# Shaping a nanobody against antitoxin HigA-2

The site on the bacterial antitoxin HigA-2 presents several kinds of chemistry at once. A greasy loop of methionine, valine and leucine lies near a short strand, with exposed backbone groups, a tyrosine ring and positively charged arginines. A binder has to cover the nonpolar surface while making up for the water it strips from the polar groups.

The target sequence is: MDNTLFDDLVSSIKEAGAIKRKEIQASHVTEMVLPNIKEVREKTGLSQNEFAARLHISPRTLQNWEQGRRYPTGPAATLIRILDAHPTLI

The starting nanobody (VHH) is: QVQLQESGGGLVQAGGSLRLSCTTSGRIPSNFLVSWFRQAPGEEREFVGAINLADGTTYYADSVKGRFTISRDNAKNTFYLQMNSLKTEDTAVYYCAAVRTKGGEVDFDEVDYWGQGTQVTVSS

Predicted complex (target, then binder):
């Protein structure tokens, strides 16, 4: 049951570092919804402190994300999407 | 200097749909998000959703998730908020905004540019 994990990881890697792999058409960026971060964390079974530690962010940063005061962008947003699909990776 | 102009507001019945547009005066740099906010009378302005211009990631407040969709048309420097299954509590002035990212985050309390607003009224 890990095909989704592998496919998601491959897709993310291809998009993140893709240009030098060439045959990537500059296809329009597909709109990707950032999942609810609290729900993602709850799927992992981790507390805010544990989840933040595993992600190498402060608990305050995670609290701000879960409360909607701030939102992750770039690689952090990608990691959240990966964990949403594959919560056992953490 | 970036100028933002909303349009498409109006009166709509509950359960209906409406699409708002935000046209910008020029191309917004990719280190920004374009976001939508709303403010009902007597309430504080509230975040609705956003799109990251660098990678297309979208963000939604829980109150609109599944009902509202943000998209863009790069050829027209225009961003859209598609609002479906509207409820009377969606009645508000809707604002388009541009917000700069910093340090791998975006802070929607620190908006760089605001639009003028467009009224949306949802009747029962």
């Amino acid at each position: 049951m890990d095909n989704t994990l592998f496919d998601d990881l491959v897709s993310s890697i291809k998009e993140a570092g893709a240009i030098k792999r060439k045959e990537i058409q500059a296809s329009h960026v597909t709109e990707m919804v950032l999942p609810n971060i609290k729900e993602v964390r709850e799927k992992t079974g981790l507390s805010q402190n544990e989840f933040a530690a595993r992600l190498h962010i402060s608990p305050r940063t995670l609290q701000n994300w879960e409360q909607g005061r701030r939102y992750p962008t770039g690689p952090a947003a990608t990691l959240i999407r990966i964990l949403d699909a594959h919560p056992t990776l953490i | 200097q970036v100028q933002l102009q909303e349009s498409g507001g109006g009166l709509v019945q509950a359960g209906g749909s409406l699409r708002l547009s935000c046209t910008t005066s020029g191309r917004i740099p990719s280190n920004f998000l374009v976001s939508w906010f709303r403010q009902a009378p007597g309430e504080e302005r509230e975040f609705v959703g956003a799109i990251n211009l660098a990678d297309g990631t979208t963000y939604y407040a829980d109150s609109v998730k599944g009902r509202f969709t943000i998209s863009r048309d790069n050829a027209k420097n225009t961003f859209y908020l598609q609002m479906n299954s509207l409820k009377t509590e969606d009645t508000a002035v809707y604002y388009c905004a541009a917000v700069r990212t910093k340090g791998g985050e975006v802070d929607f309390d620190e908006v760089d540019y605001w639009g003028q607003g467009t009224q949306v009224t949802v009747s029962s």

Residues are numbered sequentially along each chain, not by an antibody scheme. Every structure here is a computer prediction, and every outcome is calculated from its interface rather than measured.

At the start, the nanobody's CDR2 loop lies along the target's greasy loop, while CDR3 follows the target from Arg70 to Thr73. Each new design is made from the working design, meaning the best one so far, and all replacements are in the nanobody.

## p.Glu105Asp/p.Asp107Asn

With p.Glu105Asp/p.Asp107Asn in CDR3, the modelled interaction gets weaker. The shorter Asp105 keeps the hydrogen bond to target Trp65 and the salt bridge to target Arg70. Neutral Asn107 still rests against that arginine but loses its salt bridge, and a new backbone hydrogen bond between nanobody Phe108 and target Arg69 does not rescue the design. The lost charge pair is a plausible cause, though the two replacements cannot be separated.

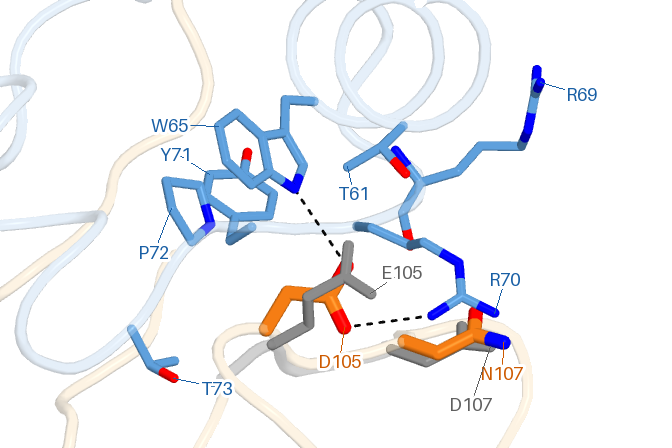
The p.Glu105Asp/p.Asp107Asn replacements near target Trp65, Arg69 and Arg70, with old side chains in gray, new ones in orange and target residues in blue. Each close-up shows one of several predicted models, with close polar atoms joined by dashes; the description keeps to bonds found in a majority of the models.

## p.Val106Leu

The CDR3 replacement p.Val106Leu makes the nanobody far less likely to bind, by the model. Val106 pairs its backbone with target Tyr71 and fits against both that residue and target Thr73. With leucine, the prediction finds no reliable placement for the nanobody. Valine branches close to the backbone and favors an extended strand, so leucine may offer both the wrong shape and too much reach.

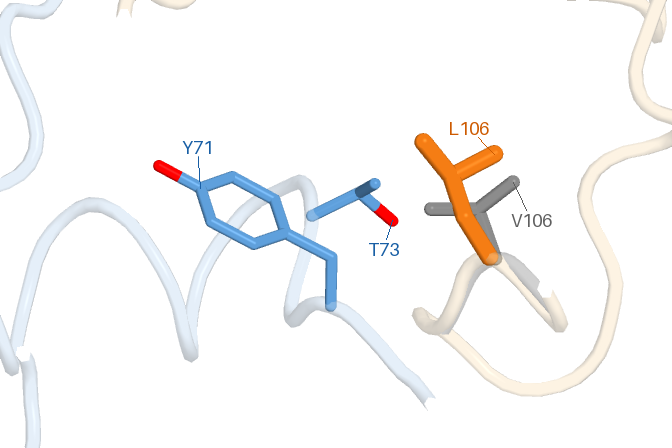
The p.Val106Leu replacement beside target Tyr71 and Thr73.

## p.Tyr59Phe/p.Glu105His

Combining p.Tyr59Phe/p.Glu105His weakens the modelled interaction greatly. In CDR2, Tyr59 lies against target Leu34 and Tyr71 and hydrogen-bonds to the backbone of target Pro72. In CDR3, Glu105 holds target Trp65 and Arg70. The pair removes a hydroxyl and a negative charge together, and the resulting complex is too uncertain to show which loss matters more.

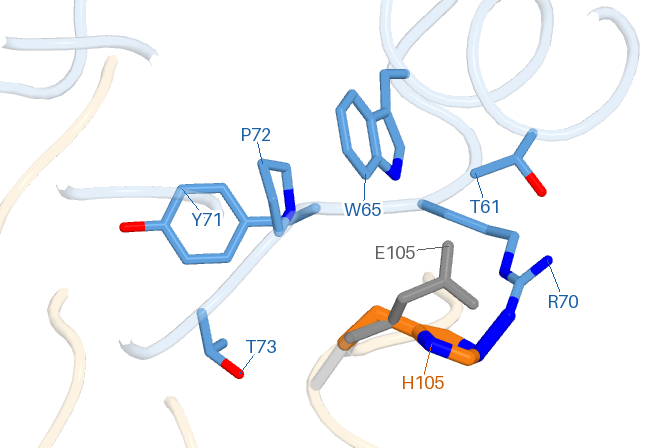
The p.Glu105His replacement from this pair, with target Trp65, Arg70 and Thr73.

## p.Val106Tyr

With p.Val106Tyr, the model rates binding as much less likely. No dependable arrangement emerges to compare with valine's fit against target Tyr71 and Thr73. An aromatic ring can stack on a tyrosine in principle, but where two backbones run this close there may be no room for one.

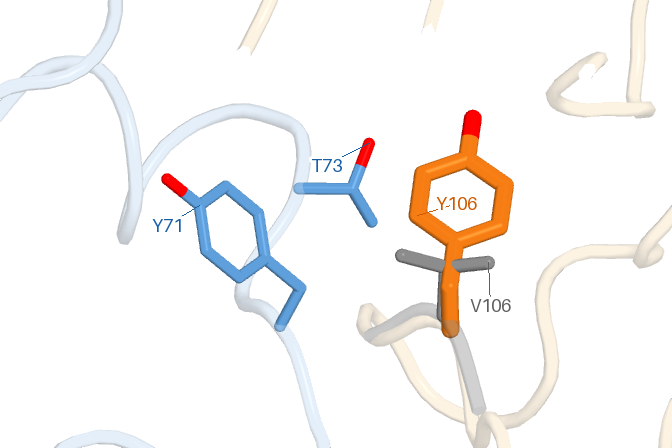
The p.Val106Tyr replacement next to target Tyr71 and Thr73.

## p.Asp107Glu

The modelled interaction becomes far weaker with p.Asp107Glu. Asp107 sits against target Arg70 and forms a salt bridge with it. Glutamate keeps the charge and adds only a methylene group, yet the nanobody no longer docks convincingly. This suggests that the position of the carboxylate matters, and that charge alone is insufficient.

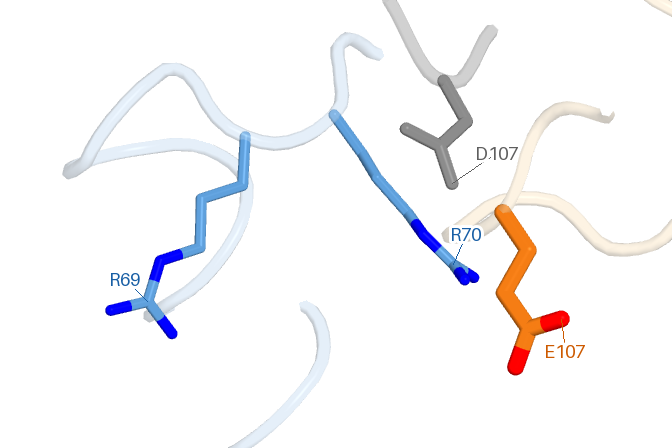
The p.Asp107Glu variant laid onto the earlier design's pose, near target Arg69 and Arg70.

## p.Thr57Arg

In CDR2, p.Thr57Arg leaves the design much less likely to bind, by the model. Thr57 only grazes target Met32 and Leu34, so there is little contact to lose, but the arginine variant has no trustworthy predicted complex. A long, positive side chain may be poorly suited to a nonpolar patch with target Arg81 nearby.

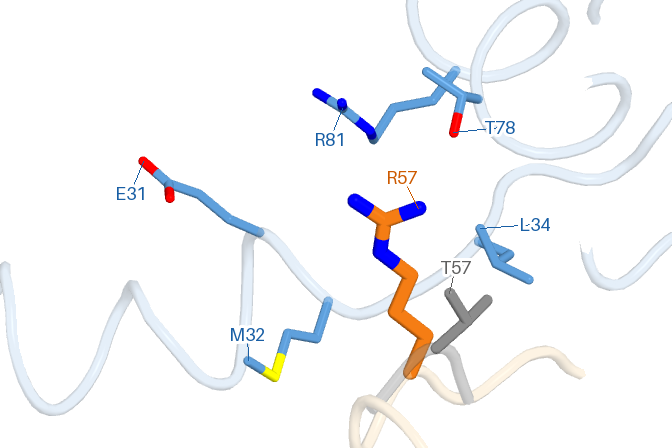
The p.Thr57Arg replacement among target Glu31, Met32, Leu34 and Arg81.

## p.Tyr59Phe

On its own, p.Tyr59Phe gives a weaker modelled interaction. The ring still meets target Leu34 and Tyr71, but the hydrogen bond to the backbone of target Pro72 disappears with the hydroxyl. Elsewhere, nanobody Val106 loses touch with target Thr73, while nanobody Phe108 gains a backbone hydrogen bond to target Arg69. The hydroxyl appears to be a useful polar anchor beside the ring's nonpolar contacts.

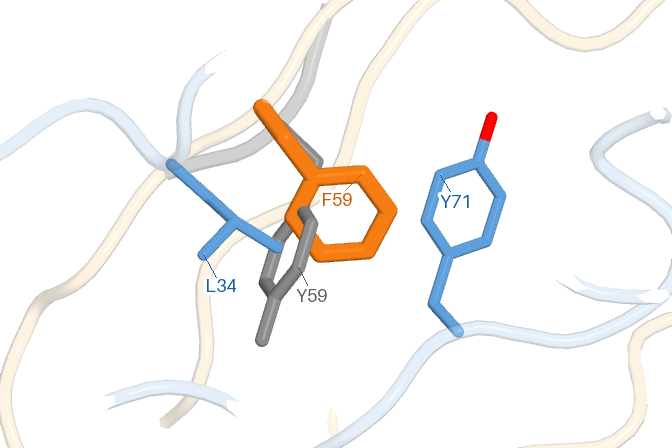
The p.Tyr59Phe replacement with target Leu34 and Tyr71, the old binder laid onto the new pose.

## p.Val106Trp

Predicted binding becomes far less likely with p.Val106Trp. The largest side chain takes the place of valine beside target Tyr71 and Thr73, and the model cannot settle on a complex. Leucine, tyrosine and tryptophan all fare badly here, which points to a need for a compact, strand-favoring residue.

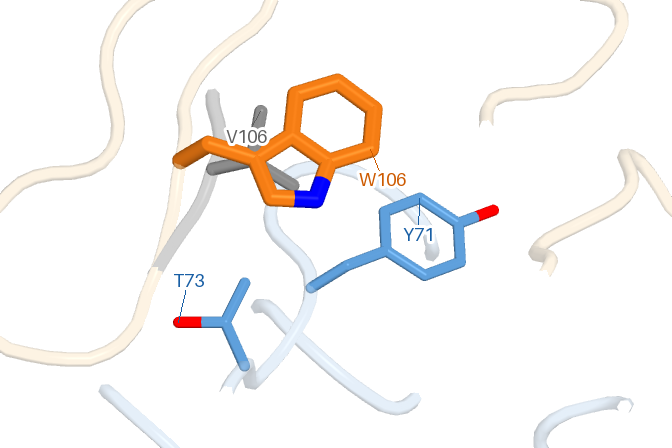
The p.Val106Trp replacement alongside target Tyr71 and Thr73.

## p.Asp107Trp

The p.Asp107Trp replacement sharply weakens the modelled interaction. It removes the carboxylate that pairs with target Arg70, and no credible binding geometry results. Tryptophan can attract an arginine through the face of its ring, but that seems a poor substitute for a short acid here.

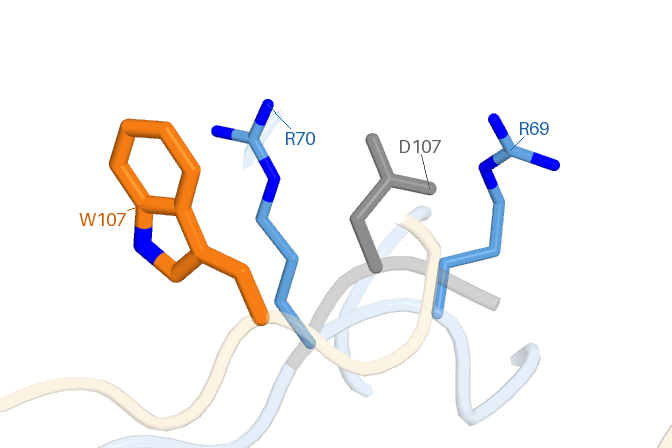
The p.Asp107Trp replacement near target Arg69 and Arg70.

## p.Tyr59Asp

A nanobody carrying p.Tyr59Asp is far less likely to bind, by the model. Its placement is too doubtful for new contacts to be read. Aspartate has no ring to cover target Leu34 and Tyr71, and it cannot donate a hydrogen bond to the backbone of target Pro72 as tyrosine does. Burying its charge is probably costly too. The starting sequence remains the working design.

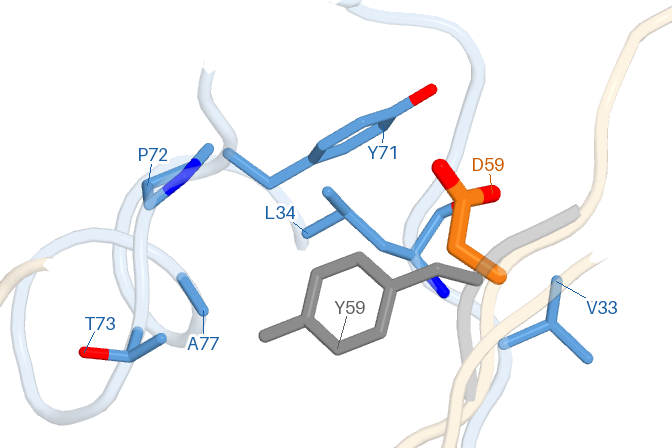
The p.Tyr59Asp variant laid onto the earlier design's pose, with target Leu34, Tyr71 and Pro72.

## p.Thr57Leu

With p.Thr57Leu, the modelled interaction gets stronger. Where threonine merely brushes the surface, leucine settles against target Met32, Val33 and Leu34 and reaches target Arg81. The likely benefit is fuller burial of the greasy loop by an uncharged side chain, which also fits arginine's poor showing at this position. This becomes the working design.

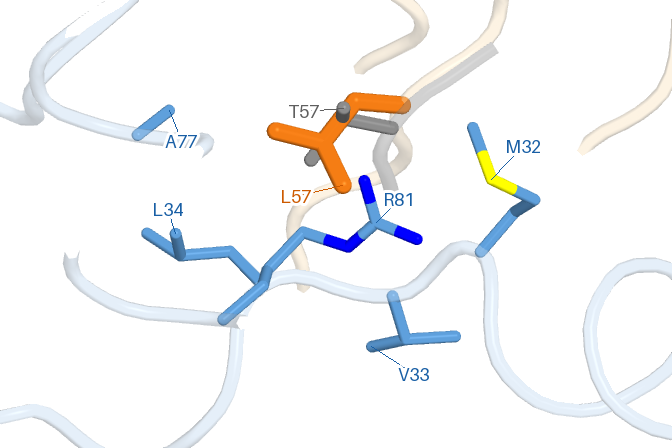
The p.Thr57Leu replacement among target Met32, Val33, Leu34 and Arg81.

## p.Thr58Leu/p.Asp109Thr

Adding p.Thr58Leu/p.Asp109Thr makes binding more likely, by the model. In CDR2, Leu58 gives up threonine's side-chain hydrogen bond to the backbone of target Met32. It keeps the backbone pairing with target Met32 and Leu34 and adds nonpolar contact with target Val33.

In CDR3, Asp109 has no consistent partner, and Thr109 only skims target Arg69. The new leucine contact is the more visible change, but neither replacement is tested alone, so the gain belongs to the pair. Both join Leu57 in the working design.

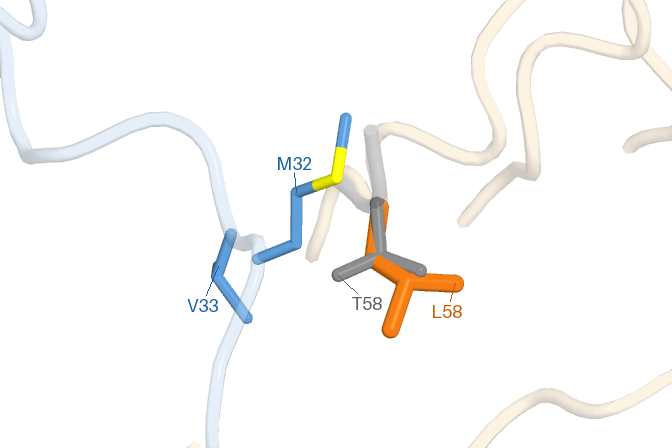
The p.Thr58Leu replacement beside target Met32 and Val33.

## p.Leu58Phe

The modelled interaction is essentially unchanged by p.Leu58Phe. Phenylalanine preserves the backbone pairing with target Met32 and Leu34 and the contact with target Val33, while nanobody Thr101 loses its contact with target Thr73. The position seems to tolerate a larger nonpolar group without profiting from it, and the working design keeps Leu58.

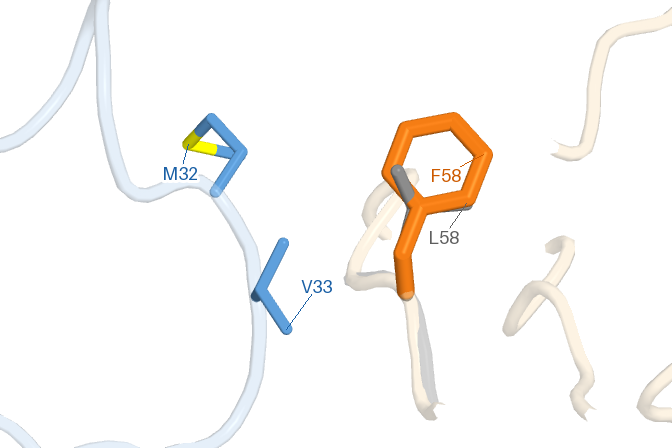
The p.Leu58Phe replacement beside target Met32 and Val33.

## p.Glu105His/p.Thr109Lys

With p.Glu105His/p.Thr109Lys, the design is less likely to bind, by the model. His105 touches target Arg70 and keeps its backbone hydrogen bond to target Thr73, but the salt bridge and the hydrogen bond to target Trp65 are gone. Lys109 finds no lasting contact in place of threonine's faint one with target Arg69. The losses at position 105 look like the larger cost, though this pair cannot establish that. Neither replacement is kept.

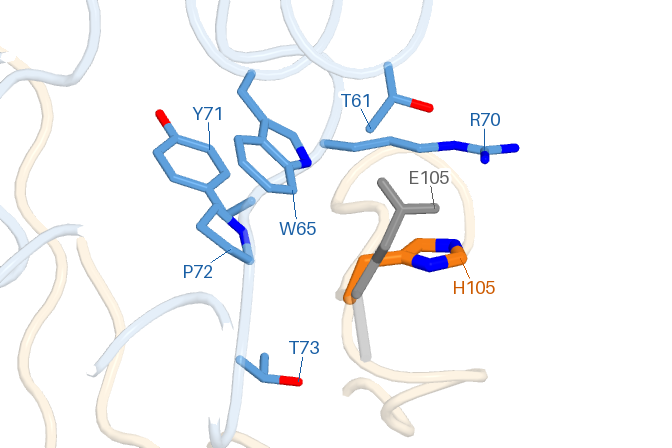
The p.Glu105His replacement from this pair, near target Trp65, Arg70 and Thr73.

## p.Leu57Pro

The modelled interaction gets much weaker with p.Leu57Pro. Proline still touches target Leu34 and picks up target Ala77, but it gives up leucine's contacts with target Met32 and Val33. Its ring covers less of the greasy loop and restricts the backbone, which may also strain the pairing at neighboring nanobody Leu58. Leu57 stays.

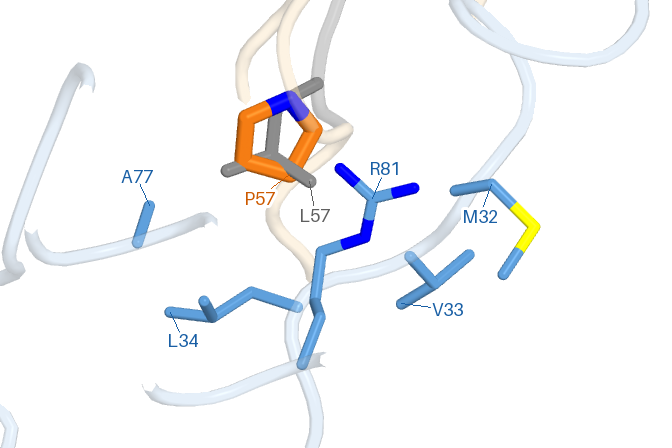
The p.Leu57Pro replacement with target Met32, Val33, Leu34 and Ala77, the old binder laid onto the new pose.

## p.Thr109Glu

After p.Thr109Glu, the nanobody is about as likely to bind as before, by the model. Glutamate makes fuller contact with target Arg69 than threonine does, but no salt bridge appears. Opposite charges may gain little from proximity when water can satisfy both. The working design retains Thr109.

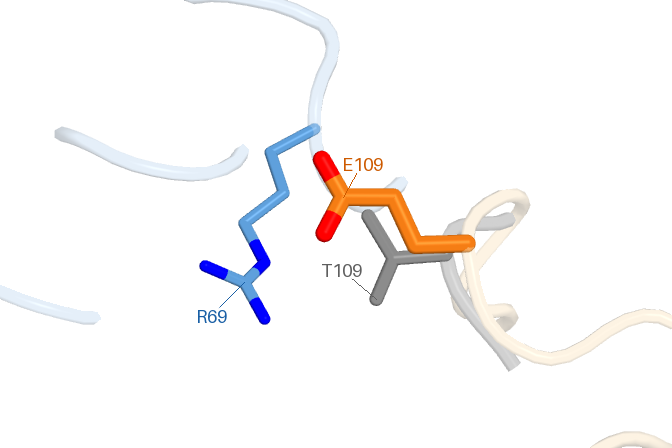
The p.Thr109Glu replacement next to target Arg69.

## p.Phe108Ile

The CDR3 replacement p.Phe108Ile strengthens the modelled interaction. Isoleucine keeps phenylalanine's contact with target Tyr71, and it also lies against target Arg69 and forms a backbone hydrogen bond with it. Nearby, nanobody Glu105 gains close contact with target Arg70, as does nanobody Thr109 with target Arg69.

A smaller, strand-favoring side chain may let this stretch of CDR3 sit closer to the target. The backbone bond is unlikely to be the whole explanation, since it also appears in weaker-predicted designs that retain Phe108. Ile108 enters the working design.

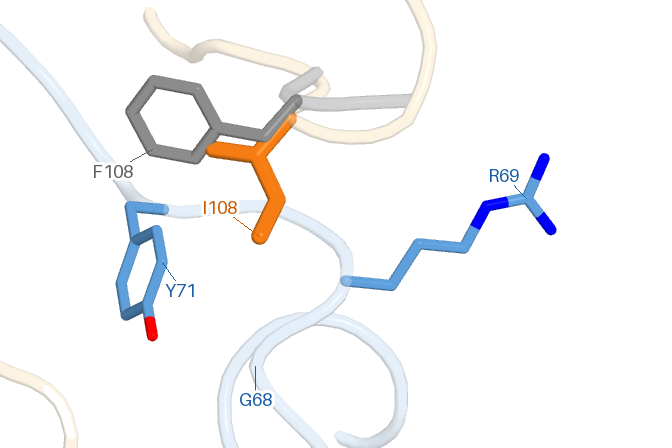
The p.Phe108Ile replacement with target Gly68, Arg69 and Tyr71.

## p.Glu105His

Made alone, p.Glu105His leaves the nanobody far less likely to bind, by the model. Histidine maintains contact with target Arg70 and the backbone hydrogen bond to target Thr73, but loses the salt bridge and the hydrogen bond to target Trp65. Nanobody Thr109 also slips away from target Arg69. With no second replacement involved, this is the clearest sign that the carboxylate matters, and Glu105 stays.

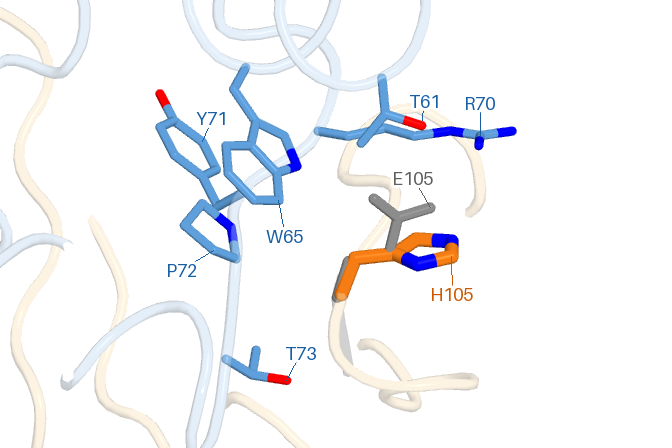
The p.Glu105His replacement among target Trp65, Arg70 and Thr73.

## The resulting design: p.Thr57Leu/p.Thr58Leu/p.Phe108Ile/p.Asp109Thr

The best design overall is: QVQLQESGGGLVQAGGSLRLSCTTSGRIPSNFLVSWFRQAPGEEREFVGAINLADGLLYYADSVKGRFTISRDNAKNTFYLQMNSLKTEDTAVYYCAAVRTKGGEVDITEVDYWGQGTQVTVSS

Its modelled interaction is far stronger than that of the starting nanobody, and its interface is predicted with confidence. In this complex, nanobody Asp107 forms salt bridges with both target Arg69 and Arg70. The nanobody framework contributes as well: Phe47 meets target Tyr71, Tyr60 meets target Val33, and Asp62 hydrogen-bonds to target Asn36.

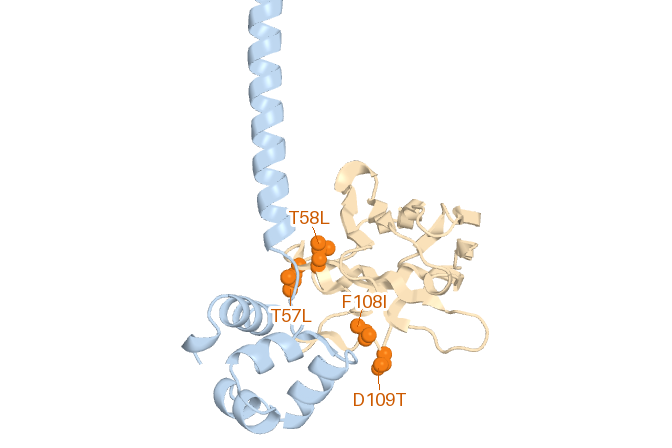
The whole final complex, with the target in pale blue, the binder in pale orange and the side chains that differ from the start as orange spheres.

## What HigA-2 wants from a binder

The predictions favor a nanobody that pairs its backbone with both stretches of the site. Position 58 in CDR2 pairs with target Met32 and Leu34, while positions 104, 106 and 108 in CDR3 pair with target Thr73, Tyr71 and Arg69, respectively.

In CDR2, the favored side chains are largely nonpolar. Leucine at 57 covers the target's greasy loop, and leucine and phenylalanine serve about equally at 58. Position 59 does best as tyrosine, with its ring against target Leu34 and Tyr71 and its hydroxyl reaching the target backbone.

In CDR3, the model favors alternating acidic and branched nonpolar residues. Glu105 and Asp107 answer the target's arginines, with Glu105 also holding target Trp65, while Val106 and Ile108 lie against target Tyr71. Position 109 is more forgiving and accepts threonine or glutamate.

The predictions argue against arginine or proline at 57, loss of the hydroxyl or ring at 59, histidine at 105, and larger side chains at 106 or 107. Along this closely paired strand, even one extra methylene group can sharply reduce predicted binding.